# Helix Contacts on a Solanum SKP1-like Protein

The target is an SKP1-like protein from Solanum, in a sequence that may be a single domain of it: MASKKLVLKSSDGDEFEIEESIAVQSGTIKNMVDDDYTLIPLPNVNTQKLILIIEYMNKHAEKTDSNEEEIKEFDKEFLKDKNYQNMFELVVAANYLHISDLMNLLCQTIADRIKNKSVKAIREIFGIINDYTPEEEERVREEHKWAHEGEDIDESLD

The starting binder is an 85-residue minibinder: MSAEEVAEELAEADAEFNRAVIKFLQTLVTMAKLQEKLDDDDEDDSEETREETEEELEAAQEELREAKEDVEETAEYLEALERLA

The two are predicted to dock like this:
Amino acid sequence: MASKKLVLKSSDGDEFEIEESIAVQSGTIKNMVDDDYTLIPLPNVNTQKLILIIEYMNKHAEKTDSNEEEIKEFDKEFLKDKNYQNMFELVVAANYLHISDLMNLLCQTIADRIKNKSVKAIREIFGIINDYTPEEEERVREEHKWAHEGEDIDESLD
Amino acid sequence: MSAEEVAEELAEADAEFNRAVIKFLQTLVTMAKLQEKLDDDDEDDSEETREETEEELEAAQEELREAKEDVEETAEYLEALERLA
């Protein structure tokens, strides 16, 4: 029997149709499907993140023993143009949705990019990622102002 | 130290660095979820539940500081090993 279609509703109210067999890569969505839901609201995932996550899930649903290299190349291109903040926002969304393979991909990619940086650069990158929580104190931001000289952000980040 | 021994030590140091970064990122995710819970005006929660969430956030902030230190320490060790190679 062919997979049923689901409708995923973003926090922005946009709706996206997806096959159930693809969407159950998300543990969160799988649990709702198991409870007979076919319209699945995702209040913690905005439209921009949901589009990216659907793209990821569609490609990874194609995975077979014969196309592993194609999948690896997709993953590389999927993240190629994303900075640390973009990737961390996806980490949060992937965690909410319980997509283990996407979580692992994102965290490993961040770690690989950080690995070859100086300790000073790593501290700056952590400041960028940590700014995802906007209630961070103004004092932390003012310390970054005073430390702007000698900033060694990798040019390839942008 | 032989070239083979250096390569093995580098692989272990690399794995430790990866684990430290992953721990740091997981802690940040935990903090973001706790902060969202506090910022969400879901008023079904009691003030005692809100206080518990604030305590959890404070504990996660301490865990984050420790995870950040672990990343920095493993990064420094990796740099030192790469200079020896």

All structures and binding outcomes described here are produced by computation; none has been measured.

## The F126 and R123 patch

The first candidate carries two mutations: F to Y at position 24 and E to D at position 72. In the parent sequence, F24 on the binder's helix 1 rests against target F126. E72 on helix 2 lies against target V119 and R123 and forms a salt bridge with R123. The double mutant ranks lower than its parent, which is retained. The model does not place this complex confidently, so the new contacts cannot be read, and the pair leaves open which mutation is responsible.

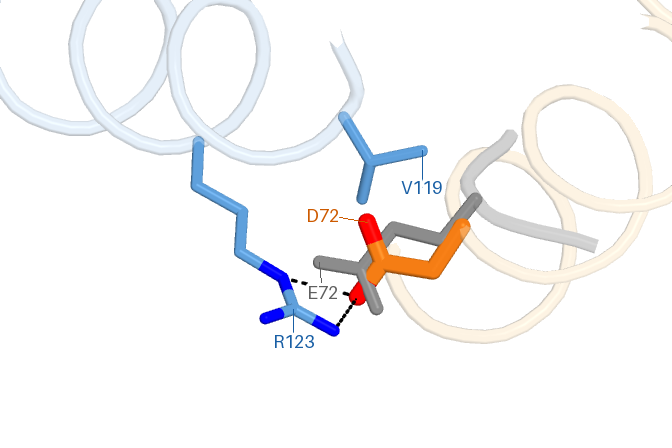
Close-up of E to D at position 72, with the old side chain in gray, the new one in orange and target residues V119 and R123 in blue. In every panel, a dashed line is a polar contact in that particular model; some don't hold up in repeat predictions, and the text doesn't count them.

## The far end of helix 1

The next candidate combines V to A at position 29 with A to I at position 32, both on helix 1. V29 sits against target F88 and N95, while A32 makes only slight contact with target Y132. Together the mutations are predicted to be beneficial, and the double mutant becomes the parent sequence. A29 still lies against N95, and its backbone now hydrogen-bonds to that residue. I32 reaches F88, V92 and Y132. The larger apolar side chain at 32 probably helps by covering more of this surface, although the two contributions are not separated.

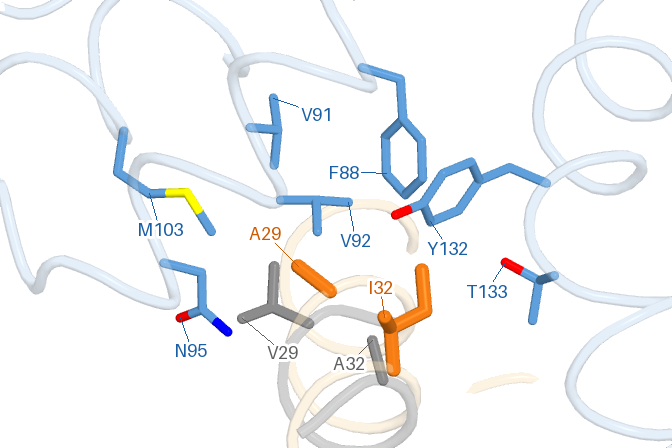
Close-up of V to A at position 29 and A to I at position 32, with target residues F88, V91, V92, N95, M103, Y132 and T133.

Another candidate pairs L to M at position 25 with E to A at position 54. L25, on helix 1, is surrounded by target F88, C107, I110 and I129; E54, on helix 2, has no lasting contact with the target. The modelled interface deteriorates greatly, and the parent sequence stands. With no reliable pose for the mutant, the contacts offer no explanation, and the pair alone cannot assign the loss.

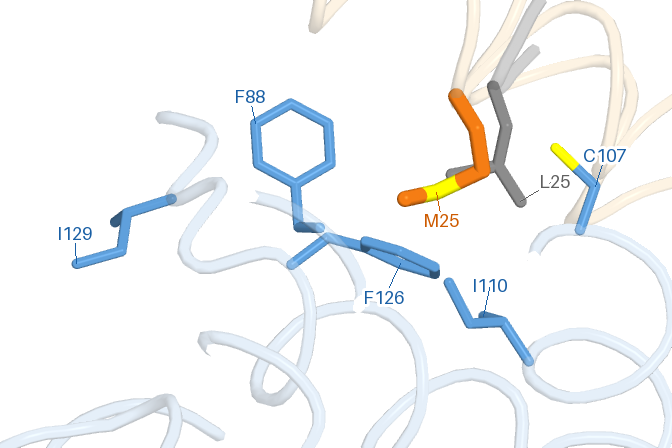
Close-up of L to M at position 25, with target residues F88, C107, I110, F126 and I129.

A single mutation follows, E to R at position 36, further along helix 1. E36 hydrogen-bonds to N44 in a target loop. The replacement reverses the charge and lengthens the side chain. This candidate ranks far higher and becomes the new parent. R36 now lies against both N44 and P134, and elsewhere the binder's Q26 gains contact with target M103. A plausible reason is that the longer arginine covers more of the target here.

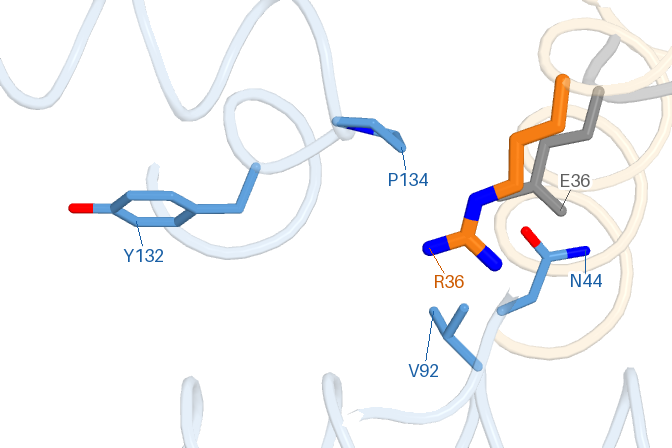
Close-up of E to R at position 36, with target residues N44, V92, Y132 and P134.

## Helix 2 beside V119 and R123

E to D at position 72 now appears alone. In the current parent sequence, E72 contacts target R123 and pairs with it in a salt bridge. The mutation keeps the negative charge but shortens the side chain. It is predicted to be strongly deleterious, so E72 stays. The modelled binder takes up a different pose, in which D72 has only a faint contact with target K115. The shorter reach may weaken the hold on R123, but the shift of the whole binder prevents a simple local explanation.

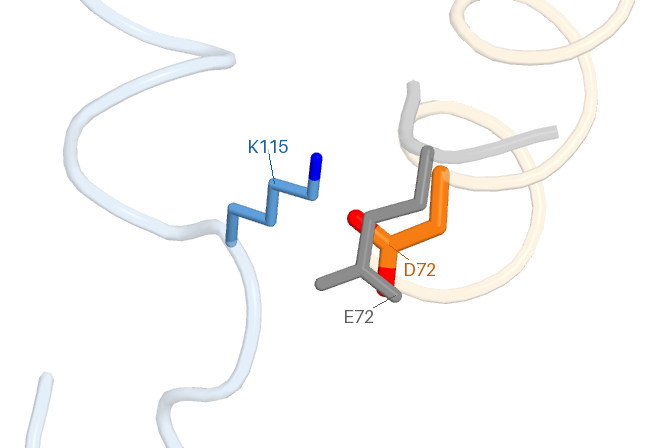
Close-up of E to D at position 72, the old binder laid onto the new pose, with target residue K115.

The next candidate changes helix 2 at two positions: L to Y at position 64 and E to T at position 79. L64 grazes target N130, whereas the side chain of E79 hydrogen-bonds to the backbone of target V119. The double mutant is expected to hurt binding badly and is not carried forward. Y64 touches N130 no more than leucine did, T79 has no lasting target contact, and R36 loses its contact with N44. Loss of the E79 hydrogen bond may contribute, but neither mutation is tested alone.

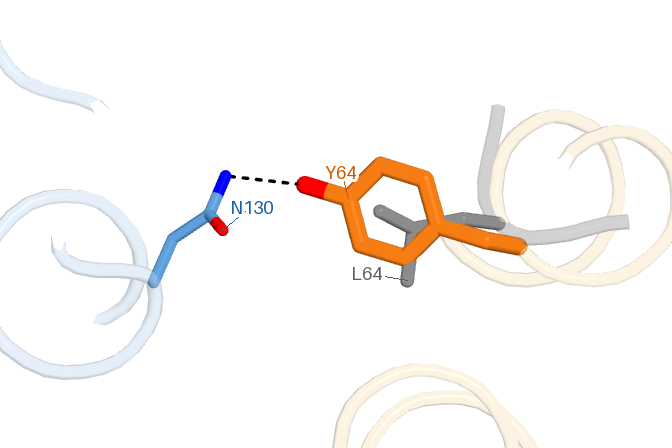
Close-up of L to Y at position 64, with target residue N130.

## The apolar face of helix 1

Two neighbouring regions of helix 1 change together in I to V at position 22 and L to N at position 25. I22 contacts target C107, and L25 occupies the apolar surroundings of F88, C107, I110 and I129. Binding is predicted to suffer severely, leaving the parent sequence unchanged. No trustworthy pose is available for the mutant. A polar asparagine is likely a poor match for the mostly apolar surface around position 25, though the pair does not isolate its effect.

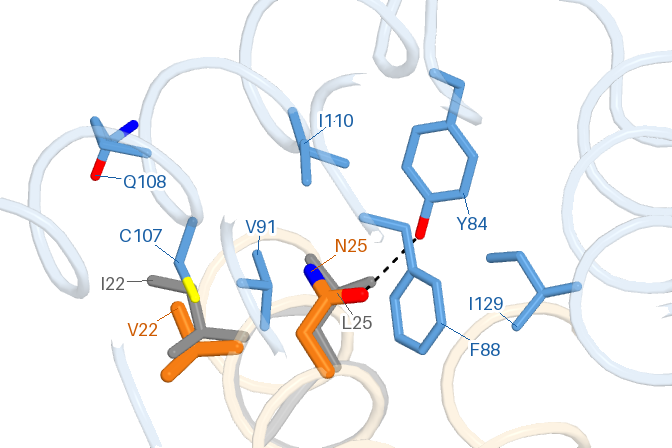
Close-up of I to V at position 22 and L to N at position 25, with target residues Y84, F88, V91, C107, Q108, I110 and I129.

At position 30, T to L exchanges a small polar side chain for a larger apolar one. T30 only brushes target N95. The candidate ranks far lower, and threonine is kept. L30 touches N95 just as lightly, while E72 gains contact with V119, so the contacts do not account for the size of the predicted loss.

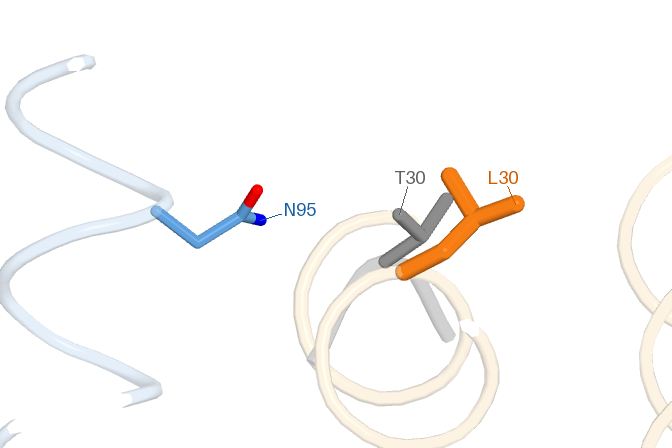
Close-up of T to L at position 30, with target residue N95.

Position 32 is tested again, this time with I to L. In the parent sequence, I32 lies against target F88, V92 and P134. The two side chains are equal in size and both apolar, differing in where they branch. Even so, the modelled interface worsens markedly, and isoleucine remains. L32 keeps its contact with F88 but loses those with V92 and P134, which suggests that side-chain shape matters here as well as apolar character.

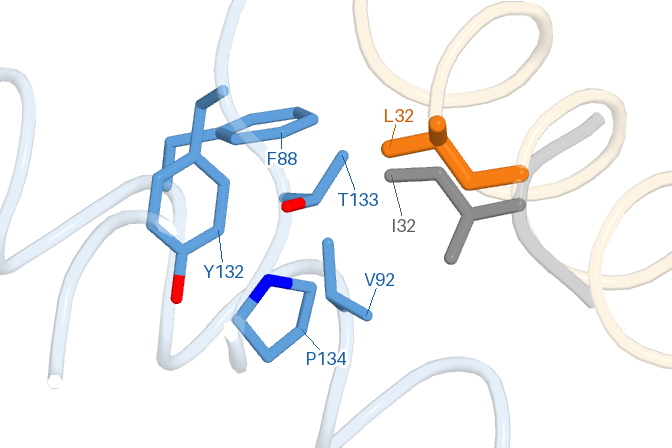
Close-up of I to L at position 32, with target residues F88, V92, Y132, T133 and P134.

L to M at position 25 returns without a companion. L25 still contacts target F88, C107, I110 and I129. The outcome is again strongly deleterious by prediction, and the parent sequence holds. M25 touches the same target residues as leucine, so the listed contacts do not explain the drop. They do show that keeping the same neighbours does not guarantee an equal predicted outcome.

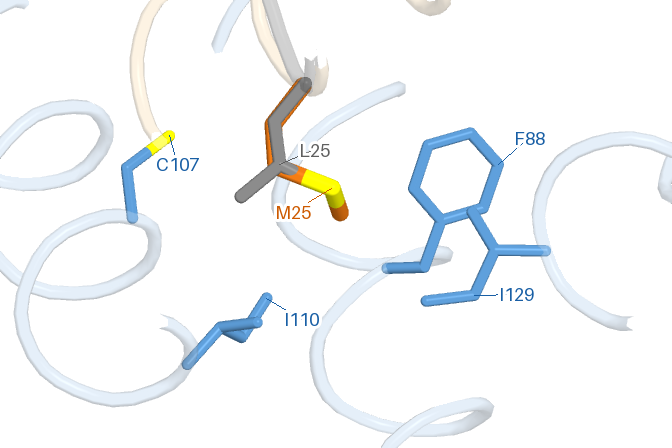
Close-up of L to M at position 25, with target residues F88, C107, I110 and I129.

The following candidate joins F to N at position 24 with L to H at position 25. F24 rests on target F126, and L25 keeps the apolar neighbours already described. This pair is expected to hurt binding heavily and is discarded. The model yields no dependable pose. Both replacements are more polar than the residues they remove, a probable mismatch with F126 and the apolar groups around L25, but their separate effects remain unknown.

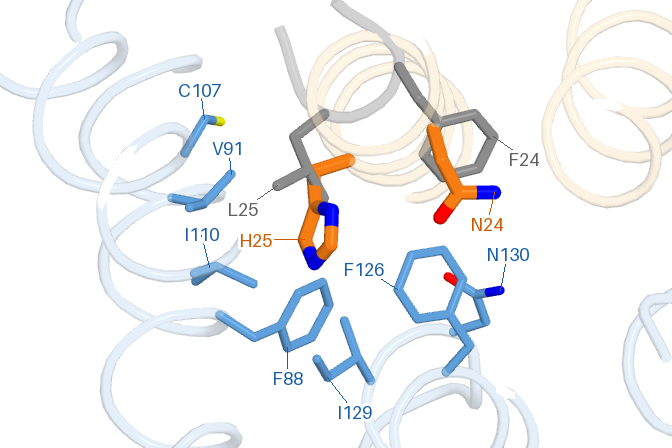
Close-up of F to N at position 24 and L to H at position 25, with target residues F88, V91, C107, I110, F126, I129 and N130.

## From F126 to N95

F to Y at position 24 now comes with K to N at position 33, further along helix 1. F24 contacts target F126; K33 only skims target N95 and H98. The pair ranks higher and replaces the parent sequence. Y24 retains an aromatic contact with F126. The side chain of N33 hydrogen-bonds to N95 and to the backbone of V92, and also lies against Y96. Nearby, A29 gains contact with V91 and V92, and T30 hydrogen-bonds to N95, while L25 loses I129. The new polar contacts of N33 offer a likely reason, although the gain belongs to the pair.

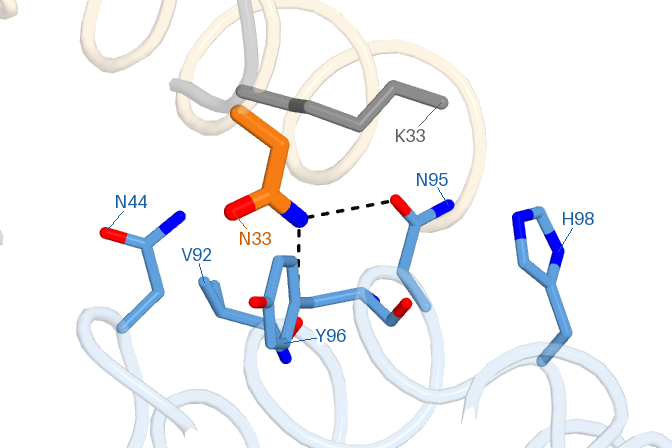
Close-up of K to N at position 33, with target residues N44, V92, N95, Y96 and H98.

The next candidate combines I to V at position 22 with T to L at position 30. I22 contacts target C107, and T30 now hydrogen-bonds to N95. The pair is predicted to be neutral, so the parent sequence is kept. V22 preserves the contact with C107, as might be expected of a slightly smaller apolar side chain. L30 has only a weak contact with N95, and R36 loses a hydrogen bond to Y132. Why these losses carry no visible cost is unclear.

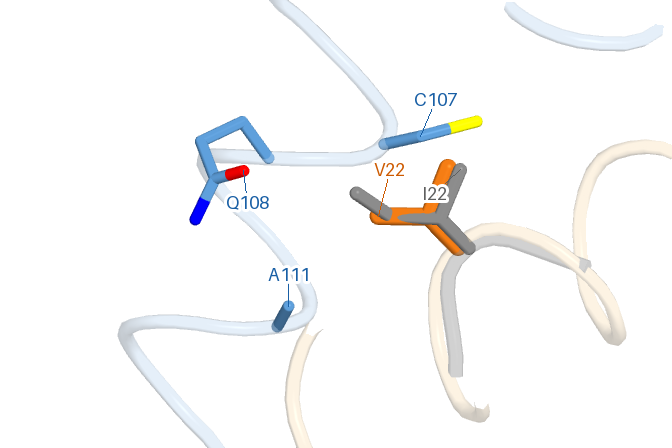
Close-up of I to V at position 22, with target residues C107, Q108 and A111.

## R123 and M103 revisited

E to D at position 72 is tried in the updated parent sequence, where E72 contacts target V119 and R123 and forms the salt bridge with R123. This time the mutation makes essentially no predicted difference, and glutamate stays. D72 keeps the salt bridge but not the contact with V119. V21 gains contact with F126, while F17 loses K115 and R36 loses its hydrogen bond to Y132. Retaining the charge pair may be why the shorter side chain is tolerated here.

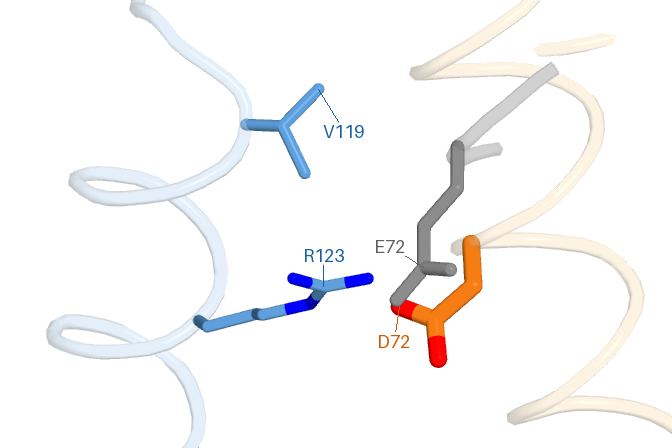
Close-up of E to D at position 72, with target residues V119 and R123.

The last candidate carries Q to K at position 26, on helix 1, where Q26 contacts target M103. It too is predicted to be neutral and does not displace the parent sequence. K26 still contacts M103, adds C107 and hydrogen-bonds to N104. These extra contacts bring no visible predicted gain, and the contacts do not show why.

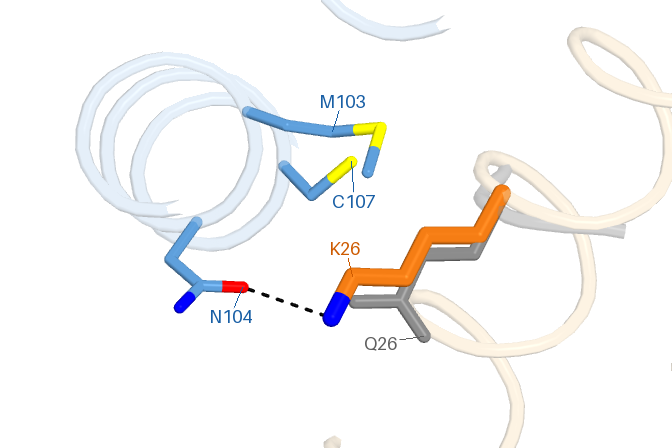
Close-up of Q to K at position 26, with target residues M103, N104 and C107.

## The complete interface

The best design overall is the parent sequence that holds after the last candidate. It differs from the starting binder by F24Y, V29A, A32I, K33N and E36R, and is predicted to be far better than it: MSAEEVAEELAEADAEFNRAVIKYLQTLATMINLQRKLDDDDEDDSEETREETEEELEAAQEELREAKEDVEETAEYLEALERLA

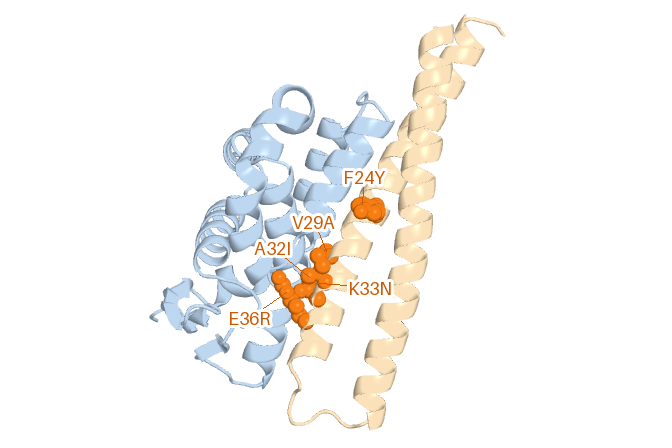
The whole final complex, with the target in pale blue, the binder in pale orange and the side chains that differ from the start as orange spheres.

## What this target wants from a binder

The predictions favor a helix 1 that presents an apolar face to the target and polar groups towards its far end. Leucine is the preferred residue at position 25, beside F88, C107 and I110: methionine alone is predicted to be much worse, and asparagine and histidine fare badly in pairs. Position 32 favors isoleucine over leucine, against F88 and V92. Position 22 appears to accept valine as well as isoleucine near C107, and position 24 suits an aromatic side chain against F126, though the evidence for both comes from paired mutations.

Towards the far end, arginine at position 36 has the clearest support, beside N44, Y132 and P134. Asparagine at position 33 is a promising partner for N95 and V92, but it is tested only together with F24Y. Threonine at position 30 is the cautious choice, since leucine is harmful alone in one parent sequence and neutral with I22V in a later one.

On helix 2, the predictions favor an acidic residue at position 72 to pair with R123. Glutamate is safer than aspartate, whose predicted effect ranges from strongly harmful to neutral depending on the parent sequence. Keeping E79, which bonds to the backbone of V119, is also prudent, though its replacement is never isolated. What the predictions most advise against is disturbing L25 or I32, even with similar apolar residues.